The starting design is an 83-residue minibinder that lays two helices against a Nudix hydrolase domain-containing protein from Bacillales.

Target: MYHIRVRAGALIIENDAVLLVEFQDENGLHYNLPAGGVERGESLVEAVKREALEEAGVEVEVGPIAFVHEIAPHLQKNISLTSPHQVSIIFECKRINDSFQLCPTSADENQTGVKWIPLSHLSRIILYPNITQHIIEYANHRRPFNLIEEHTLSYE

Starting binder: GSSSVSPAEKEKIEKEYESSKKAYAKAKEALQKVFDKVNELDDSADDDELDRLWNQYDKAYDDQKAQFIRLVRARKALRAANQ

Predicted complex (target, then binder):
Amino acid sequence: MYHIRVRAGALIIENDAVLLVEFQDENGLHYNLPAGGVERGESLVEAVKREALEEAGVEVEVGPIAFVHEIAPHLQKNISLTSPHQVSIIFECKRINDSFQLCPTSADENQTGVKWIPLSHLSRIILYPNITQHIIEYANHRRPFNLIEEHTLSYE
Amino acid sequence: GSSSVSPAEKEKIEKEYESSKKAYAKAKEALQKVFDKVNELDDSADDDELDRLWNQYDKAYDDQKAQFIRLVRARKALRAANQ
């Protein structure tokens, strides 16, 4: 049976900064949105709430879809991340009671922290997927993109 | 023109680029193998095995992302060394 891996993630923007999960290993420092695979018995909304709590230590109210990101492996023609067929649904989220911890309840391997990164500094970090421009435009206009396709992104 | 990077430094950068390509290719293959196992499960497989394979997938995906980022860094260093 052919599967498509579905993931859910949280875009949390406060005070012109985005909440990102920090990773460091022997290959360097990089950042991701809080996100992960949808599990059996879970809706997309439930998965994004769980991932925000597990990876970023925050409880969230889930808002509209900000992005849909697809990796269609047969379309990859450039040096870029190639993986099996995958779709990630990224929701705009707001923290519930913004006094809660930024210490994740179940940190992933090589995770070194959870950071607020100012939008003006996003070009200075390594973010995967490379959606810095999409995040900035969403923050300024609150207009969702229909689809972000991995094969159209540049890592040059 | 001349490069501001010594021949020895350029050789290290080239070696890292080649090593990162190999590491990334290996991580892609490992992730694809897990995905193939998910797709090969028949209807008789229990839910716990599918859940375990999806957990393995997620971990392999995180590793592939890390190796991809290594490759991106190595390619940028090589381009800078060739200017």
């Amino acid at each position: 049976m052919y599967h498509i891996r579905v993931r859910a993630g949280a875009l949390i923007i406060e005070n012109d900064a985005v909440l990102l999960v920090e990773f460091q290993d022997e290959n360097g420092l990089h950042y991701n949105l809080p996100a992960g695979g949808v599990e059996r018995g879970e809706s997309l909304v439930e998965a994004v709430k769980r991932e925000a709590l597990e990876e970023a230590g925050v409880e969230v109210e889930v808002g509209p879809i900000a992005f849909v990101h697809e990796i269609a492996p047969h379309l990859q023609k450039n040096i870029s991340l190639t993986s099996p067929h995958q779709v990630s649904i990224i929701f705009e989220c707001k923290r519930i009671n913004d006094s809660f911890q930024l210490c994740p309840t179940s940190a992933d391997e090589n995770q070194t922290g959870v950071k607020w990164i100012p939008l003006s500094h996003l070009s200075r970090i390594i973010l995967y997927p490379n959606i810095t421009q999409h995040i900035i435009e969403y923050a300024n206009h609150r207009r969702p993109f229909n689809l972000i396709e991995e094969h159209t992104l540049s890592y040059e | 023109g001349s490069s501001s990077v010594s021949p020895a430094e350029k050789e290290k950068i080239e070696k890292e680029y080649e090593s990162s390509k190999k590491a990334y290719a290996k991580a892609k293959e490992a992730l694809q193998k897990v995905f193939d196992k998910v797709n090969e499960l028949d209807d008789s497989a229990d839910d716990d095995e599918l859940d375990r394979l999806w957990n393995q997938y997620d971990k392999a995906y995180d590793d592939q992302k890390a190796q991809f980022i290594r490759l991106v860094r190595a390619r940028k260093a090589l381009r800078a060394a060739n200017q």

The binder's first helix runs past target M1, H3 and the loop around P84. Its second helix sets aromatic and acidic side chains against target R5, R7, R40 and Q86, then continues toward target Y128 and Y155. All structures and effects on binding here come from computation, not experiment. Mutations are always in the binder, and each design is built on and compared with the baseline, the best design so far.

Is the Q32->E + W54->L design likely to gain or lose affinity for the target?

Prediction: Likely to lose affinity. W54 lies against target H3 and R5, whereas the smaller leucine reaches only R5. Q32 grazes target P84, and glutamate finds no lasting partner. The lost ring is a plausible cause, though the two mutations are not separated.

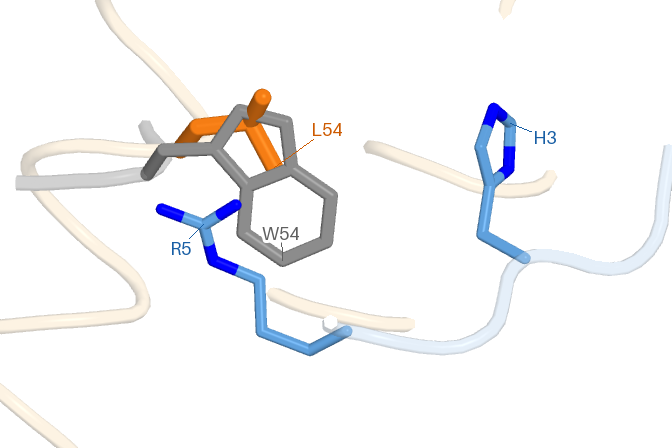
W54->L beside target H3 and R5, with the old side chain gray, the new one orange and target residues blue. Throughout, dashed lines are the polar contacts of just the one model drawn; some don't hold up in repeat predictions, and the text doesn't count them.

What would you expect if F35->Y were applied to the binder?

Prediction: Expect stronger binding, probably. Tyrosine keeps this first-helix ring's contacts with target H3 and P84 and adds a hydrogen bond to the H3 backbone. Its hydroxyl seems to supply a polar anchor at no cost in packing. Y35 enters the baseline.

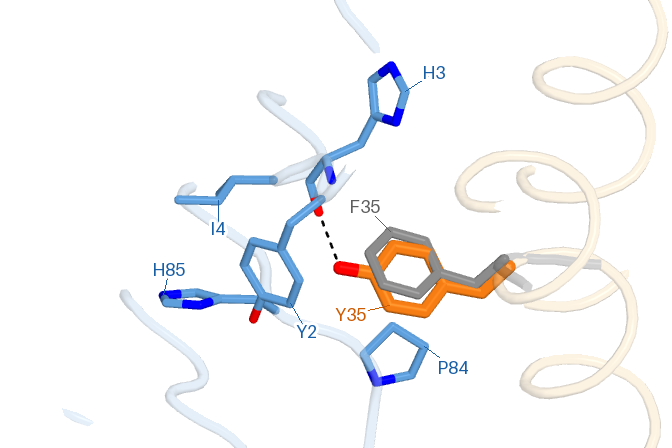
F35->Y with target H3, I4 and P84.

Say we engineer Y57->S + R75->H into the binder. Gain, loss, or no real change in binding?

Prediction: A large loss. Y57, on the second helix, rests on target R5 and P84 and hydrogen-bonds to target Q86; serine only brushes R5. Binder Y35 also loses its hold on target H3. H75 picks up target I79, apparently too little to offset the missing ring.

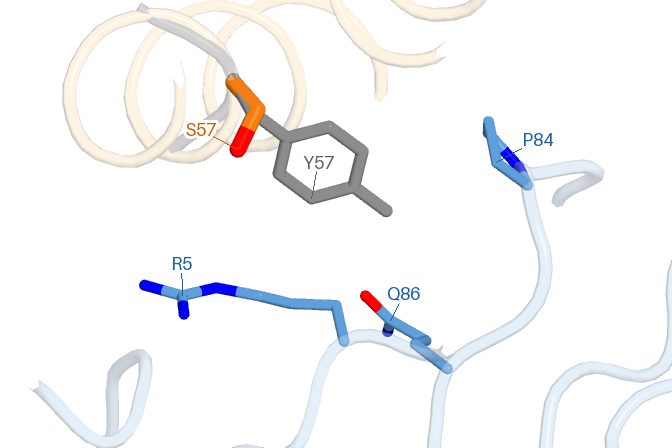
Y57->S with target R5, P84 and Q86.

Does the binder do worse than the baseline after K28->F + Q32->I + D58->Y?

Prediction: Yes, it binds far worse, and the model cannot place it reliably. In the baseline, K28 hydrogen-bonds to target S83 and the L81 backbone, and D58 forms a salt bridge with target R5. Removing both charged side chains may be the trouble, but the new contacts are unknown.

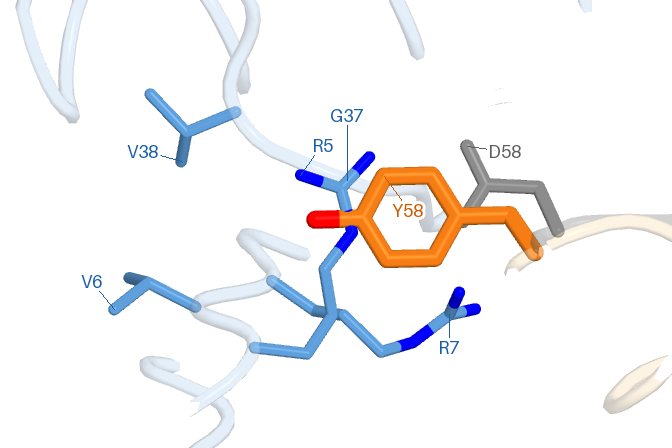
D58->Y near target R5 and R7, with the variant overlaid on the earlier design's pose.

Assess whether Y57->L + Y61->H is likely to raise or lower affinity.

Prediction: Likely to lower it sharply. L57 keeps target P84 but gives up R5 and the hydrogen bond to Q86. H61 still hydrogen-bonds to target Q86, yet no longer lies against R7. Aromatic faces stack well on arginine, so uncovering both arginines probably hurts.

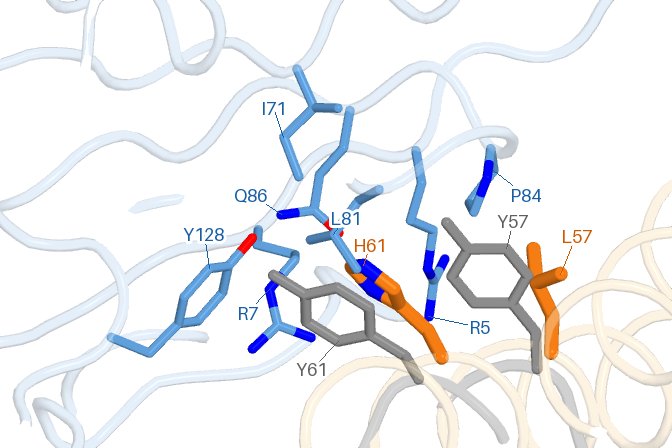
Y57->L + Y61->H with target R5, R7, P84 and Q86.

What would you expect from D43->W + D58->A + R75->K?

Prediction: Expect much weaker binding, likely. W43, in a binder loop, settles on target M1, and K75 forms a salt bridge with target E156, but A58 cannot pair with target R5. Gains at the edges seem not to replace that central charge pair, although D58->A is not tested alone.

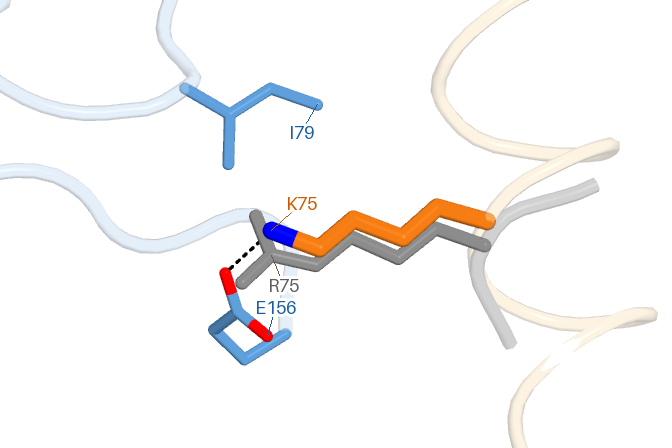
R75->K with target I79 and E156.

Say we introduce N39->R + R79->Y. Gain, loss, or no real change?

Prediction: A large loss. N39 hydrogen-bonds to the backbone of target M1 and to both the backbone and side chain of target H3; the longer arginine hardly meets either. At the far end of the interface, Y79 forfeits the salt bridge with target E156. Either loss could be responsible.

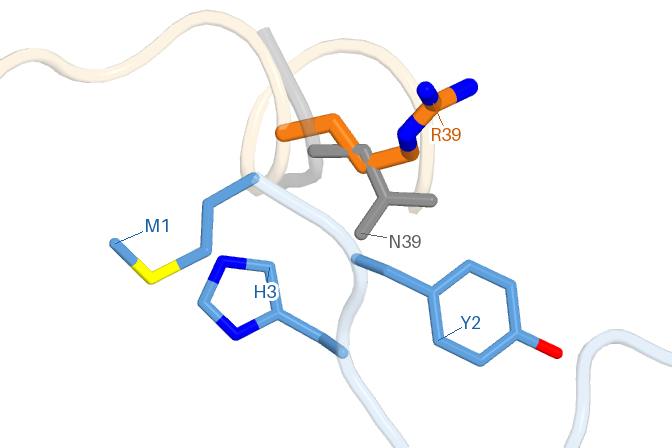
N39->R with target M1, Y2 and H3.

Is binding worse than the baseline's after L31->W + Q32->M?

Prediction: No, it is better. W31 sits on target P84, as leucine did. Where glutamine only skimmed that proline, M32 lies along target T82, S83 and P84. A flexible nonpolar chain plausibly suits this loop, though the credit belongs to the pair. Both are carried forward.

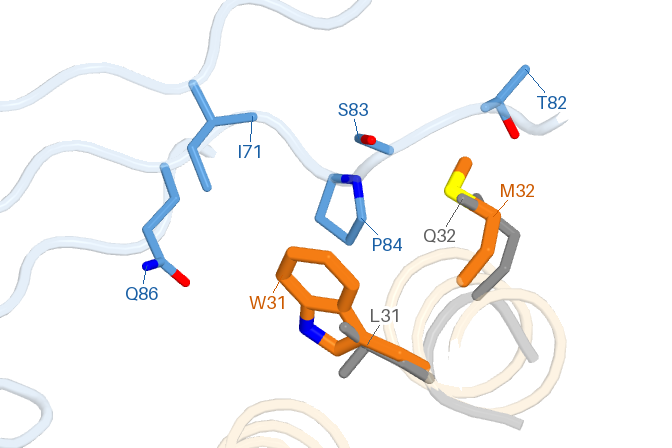
L31->W + Q32->M with target T82, S83 and P84.

Is K28->Q + W31->L + R73->W likely to gain or lose affinity?

Prediction: Likely to lose affinity. Q28 trades lysine's hydrogen bond to target S83 for one to the T82 backbone, and L31 still touches target P84. W73, on the second helix, keeps the hydrogen bond to the target L29 backbone but lacks arginine's salt bridge with D25. No single culprit can be identified.

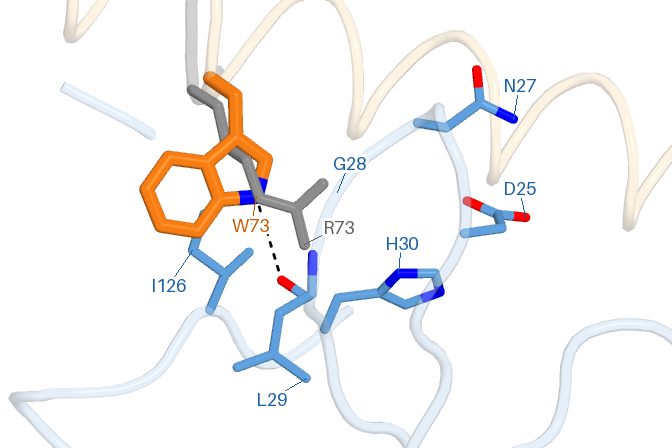
R73->W with target D25, G28, L29 and I126.

What would you expect if V38->I + Y61->F + Q67->A were applied?

Prediction: Expect stronger binding, probably. I38 stays on target H3, and A67 just reaches target N27. F61 drops the hydrogen bond to target Q86 while still packing against R7, Q86 and Y128, suggesting that the ring matters more than the hydroxyl. Binder D62 also gains a salt bridge with target R7. All three mutations join the baseline, their separate effects unknown.

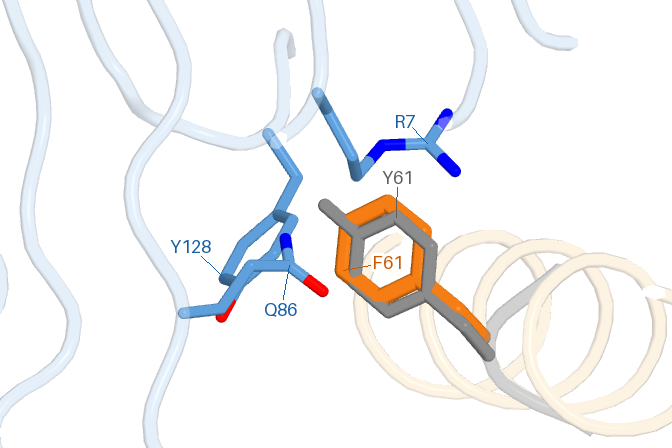
Y61->F with target R7, Q86 and Y128.

Say we engineer in A66->F + V72->A. Gain, loss, or no real change?

Prediction: A large loss. F66 spreads over target H30, N32, I126 and Y128, while A72 gives up valine's packing against target I126 and Y155. Far away, binder M32 slips off target S83 and P84, and binder Y35 loses its hydrogen bond. The new bulk, the new gap, or both may shift the whole binder.

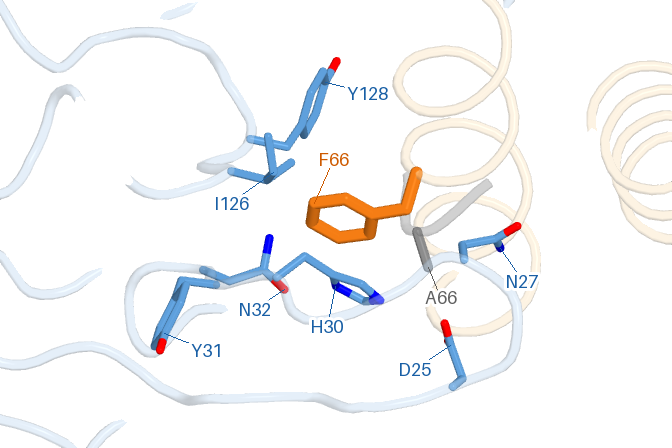
A66->F with target N27, H30, N32, I126 and Y128.

Does W54->D leave the binder worse off than the baseline?

Prediction: Yes, it binds far worse, and no dependable pose emerges. An acid near target R5 might look attractive, but aspartate has none of the broad surface that tryptophan lays across target H3 and R5. Together with the leucine design, this suggests that the position needs a large ring.

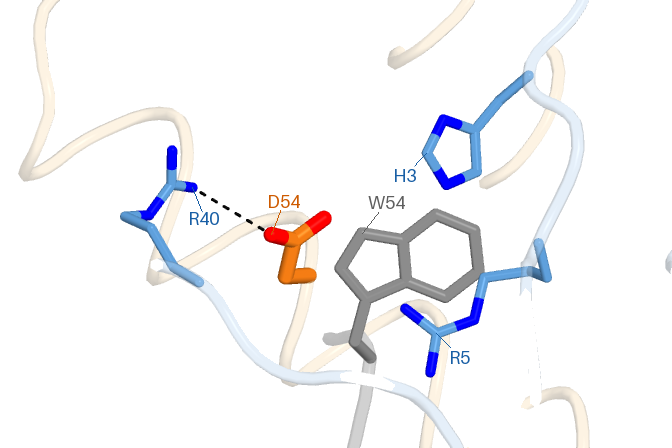
W54->D with target H3, R5 and R40.

Assess whether W31->Y is likely to raise or lower affinity.

Prediction: Likely to lower it sharply. Tyrosine keeps target P84 and adds hydrogen bonds to the backbone of target T82 and S83. On the other helix, however, binder D58 loses its salt bridge to target R7, and binder F61 leaves target R7 and Y128. The local contacts do not explain the result; the new bonds may draw the binder out of position.

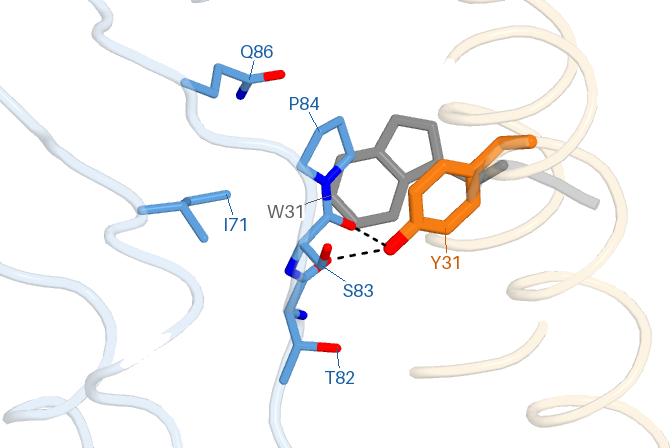
W31->Y with target T82, S83 and P84.

What would you expect from N39->F + D47->Y?

Prediction: Expect much weaker binding, likely. F39 keeps the backbone bond to target M1 and touches target Y2, but both hydrogen bonds to H3 disappear. Y47, on the second helix, cannot maintain the salt bridge with target R40, and binder M32 leaves the target's P84 loop. Rings appear to be poor substitutes for this pair of polar anchors.

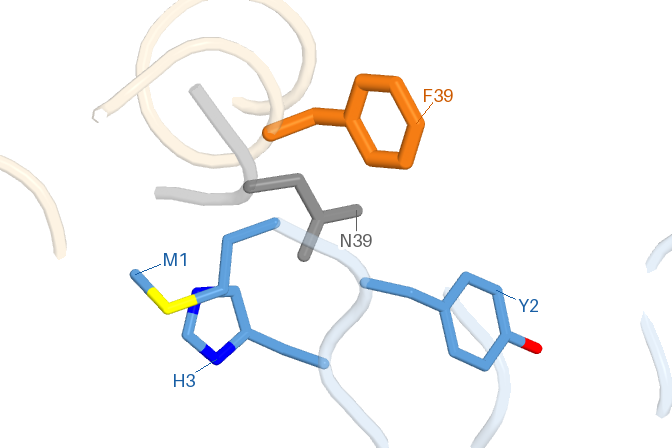
N39->F with target M1, Y2 and H3.

Say we introduce I38->S + N39->V. Gain, loss, or no real change?

Prediction: A large loss, with the binder's placement too uncertain to interpret. In the baseline both residues engage target H3. Serine offers less nonpolar surface than isoleucine, and valine's side chain cannot hydrogen-bond, so that grip probably fails.

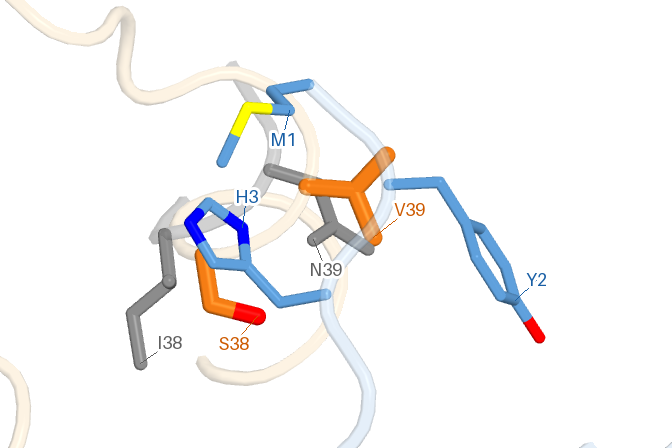
I38->S + N39->V near target M1, Y2 and H3, with the variant overlaid on the earlier design's pose.

Is binding worse than the baseline's after F61->M + F68->Y + R70->K?

Prediction: Yes, far worse. M61 keeps target R7 but loses Q86 and Y128, and binder D58 and D62 both lose their salt bridges to R7. Y68 retains target Y128 and Y155, while K70 loosens from target N27. Losing the ring at 61 is the likeliest cause, though it is not isolated.

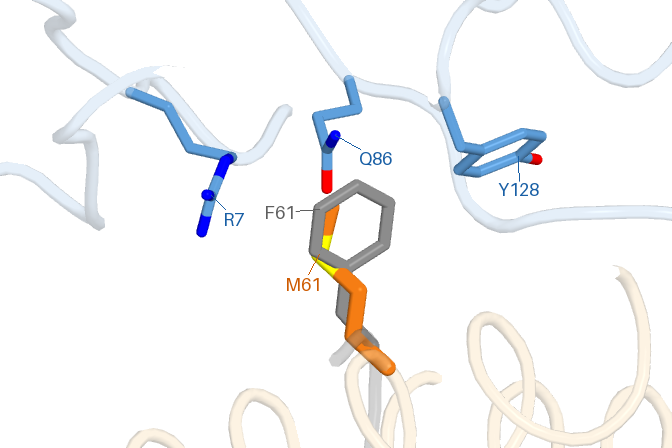
F61->M with target R7, Q86 and Y128.

The best design overall carries L31->W + Q32->M + F35->Y + V38->I + Y61->F + Q67->A. It is predicted to bind far better than the starting design, with a confidently modelled interface.

Final binder: GSSSVSPAEKEKIEKEYESSKKAYAKAKEAWMKVYDKINELDDSADDDELDRLWNQYDKAFDDQKAAFIRLVRARKALRAANQ

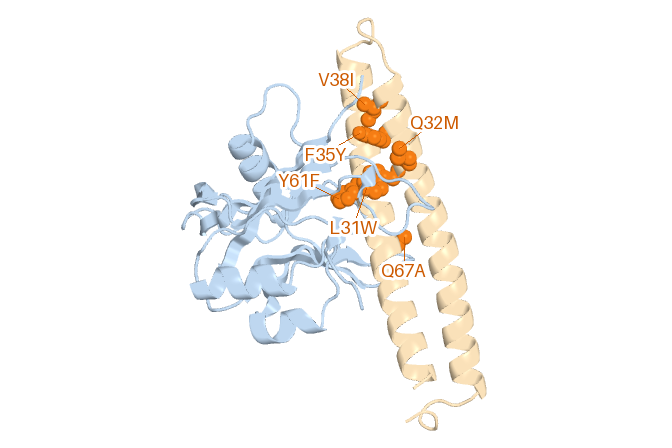
The final complex, with the target pale blue, the binder pale orange and side chains that differ from the start as orange spheres.

For this target, the predictions favor large aromatics at binder positions 54, 57 and 61, covering target H3, R5, R7 and Q86. They favor keeping acids at binder 58 and 62 for target R5 and R7, and at 47 and 51 for target R40. Around target H3, they favor tyrosine at binder 35, a branched nonpolar residue at 38 and asparagine at 39. The target's P84 loop suits binder W31 and M32, with K28 bonding nearby, while binder F68, I69 and V72 cover the patch formed by target I126, Y128 and Y155.

They disfavor shrinking the central rings, replacing N39 or D58, and putting tyrosine at 31, although many of these preferences rest on combined mutations. A new contact tends not to help predicted binding when established ones are lost elsewhere.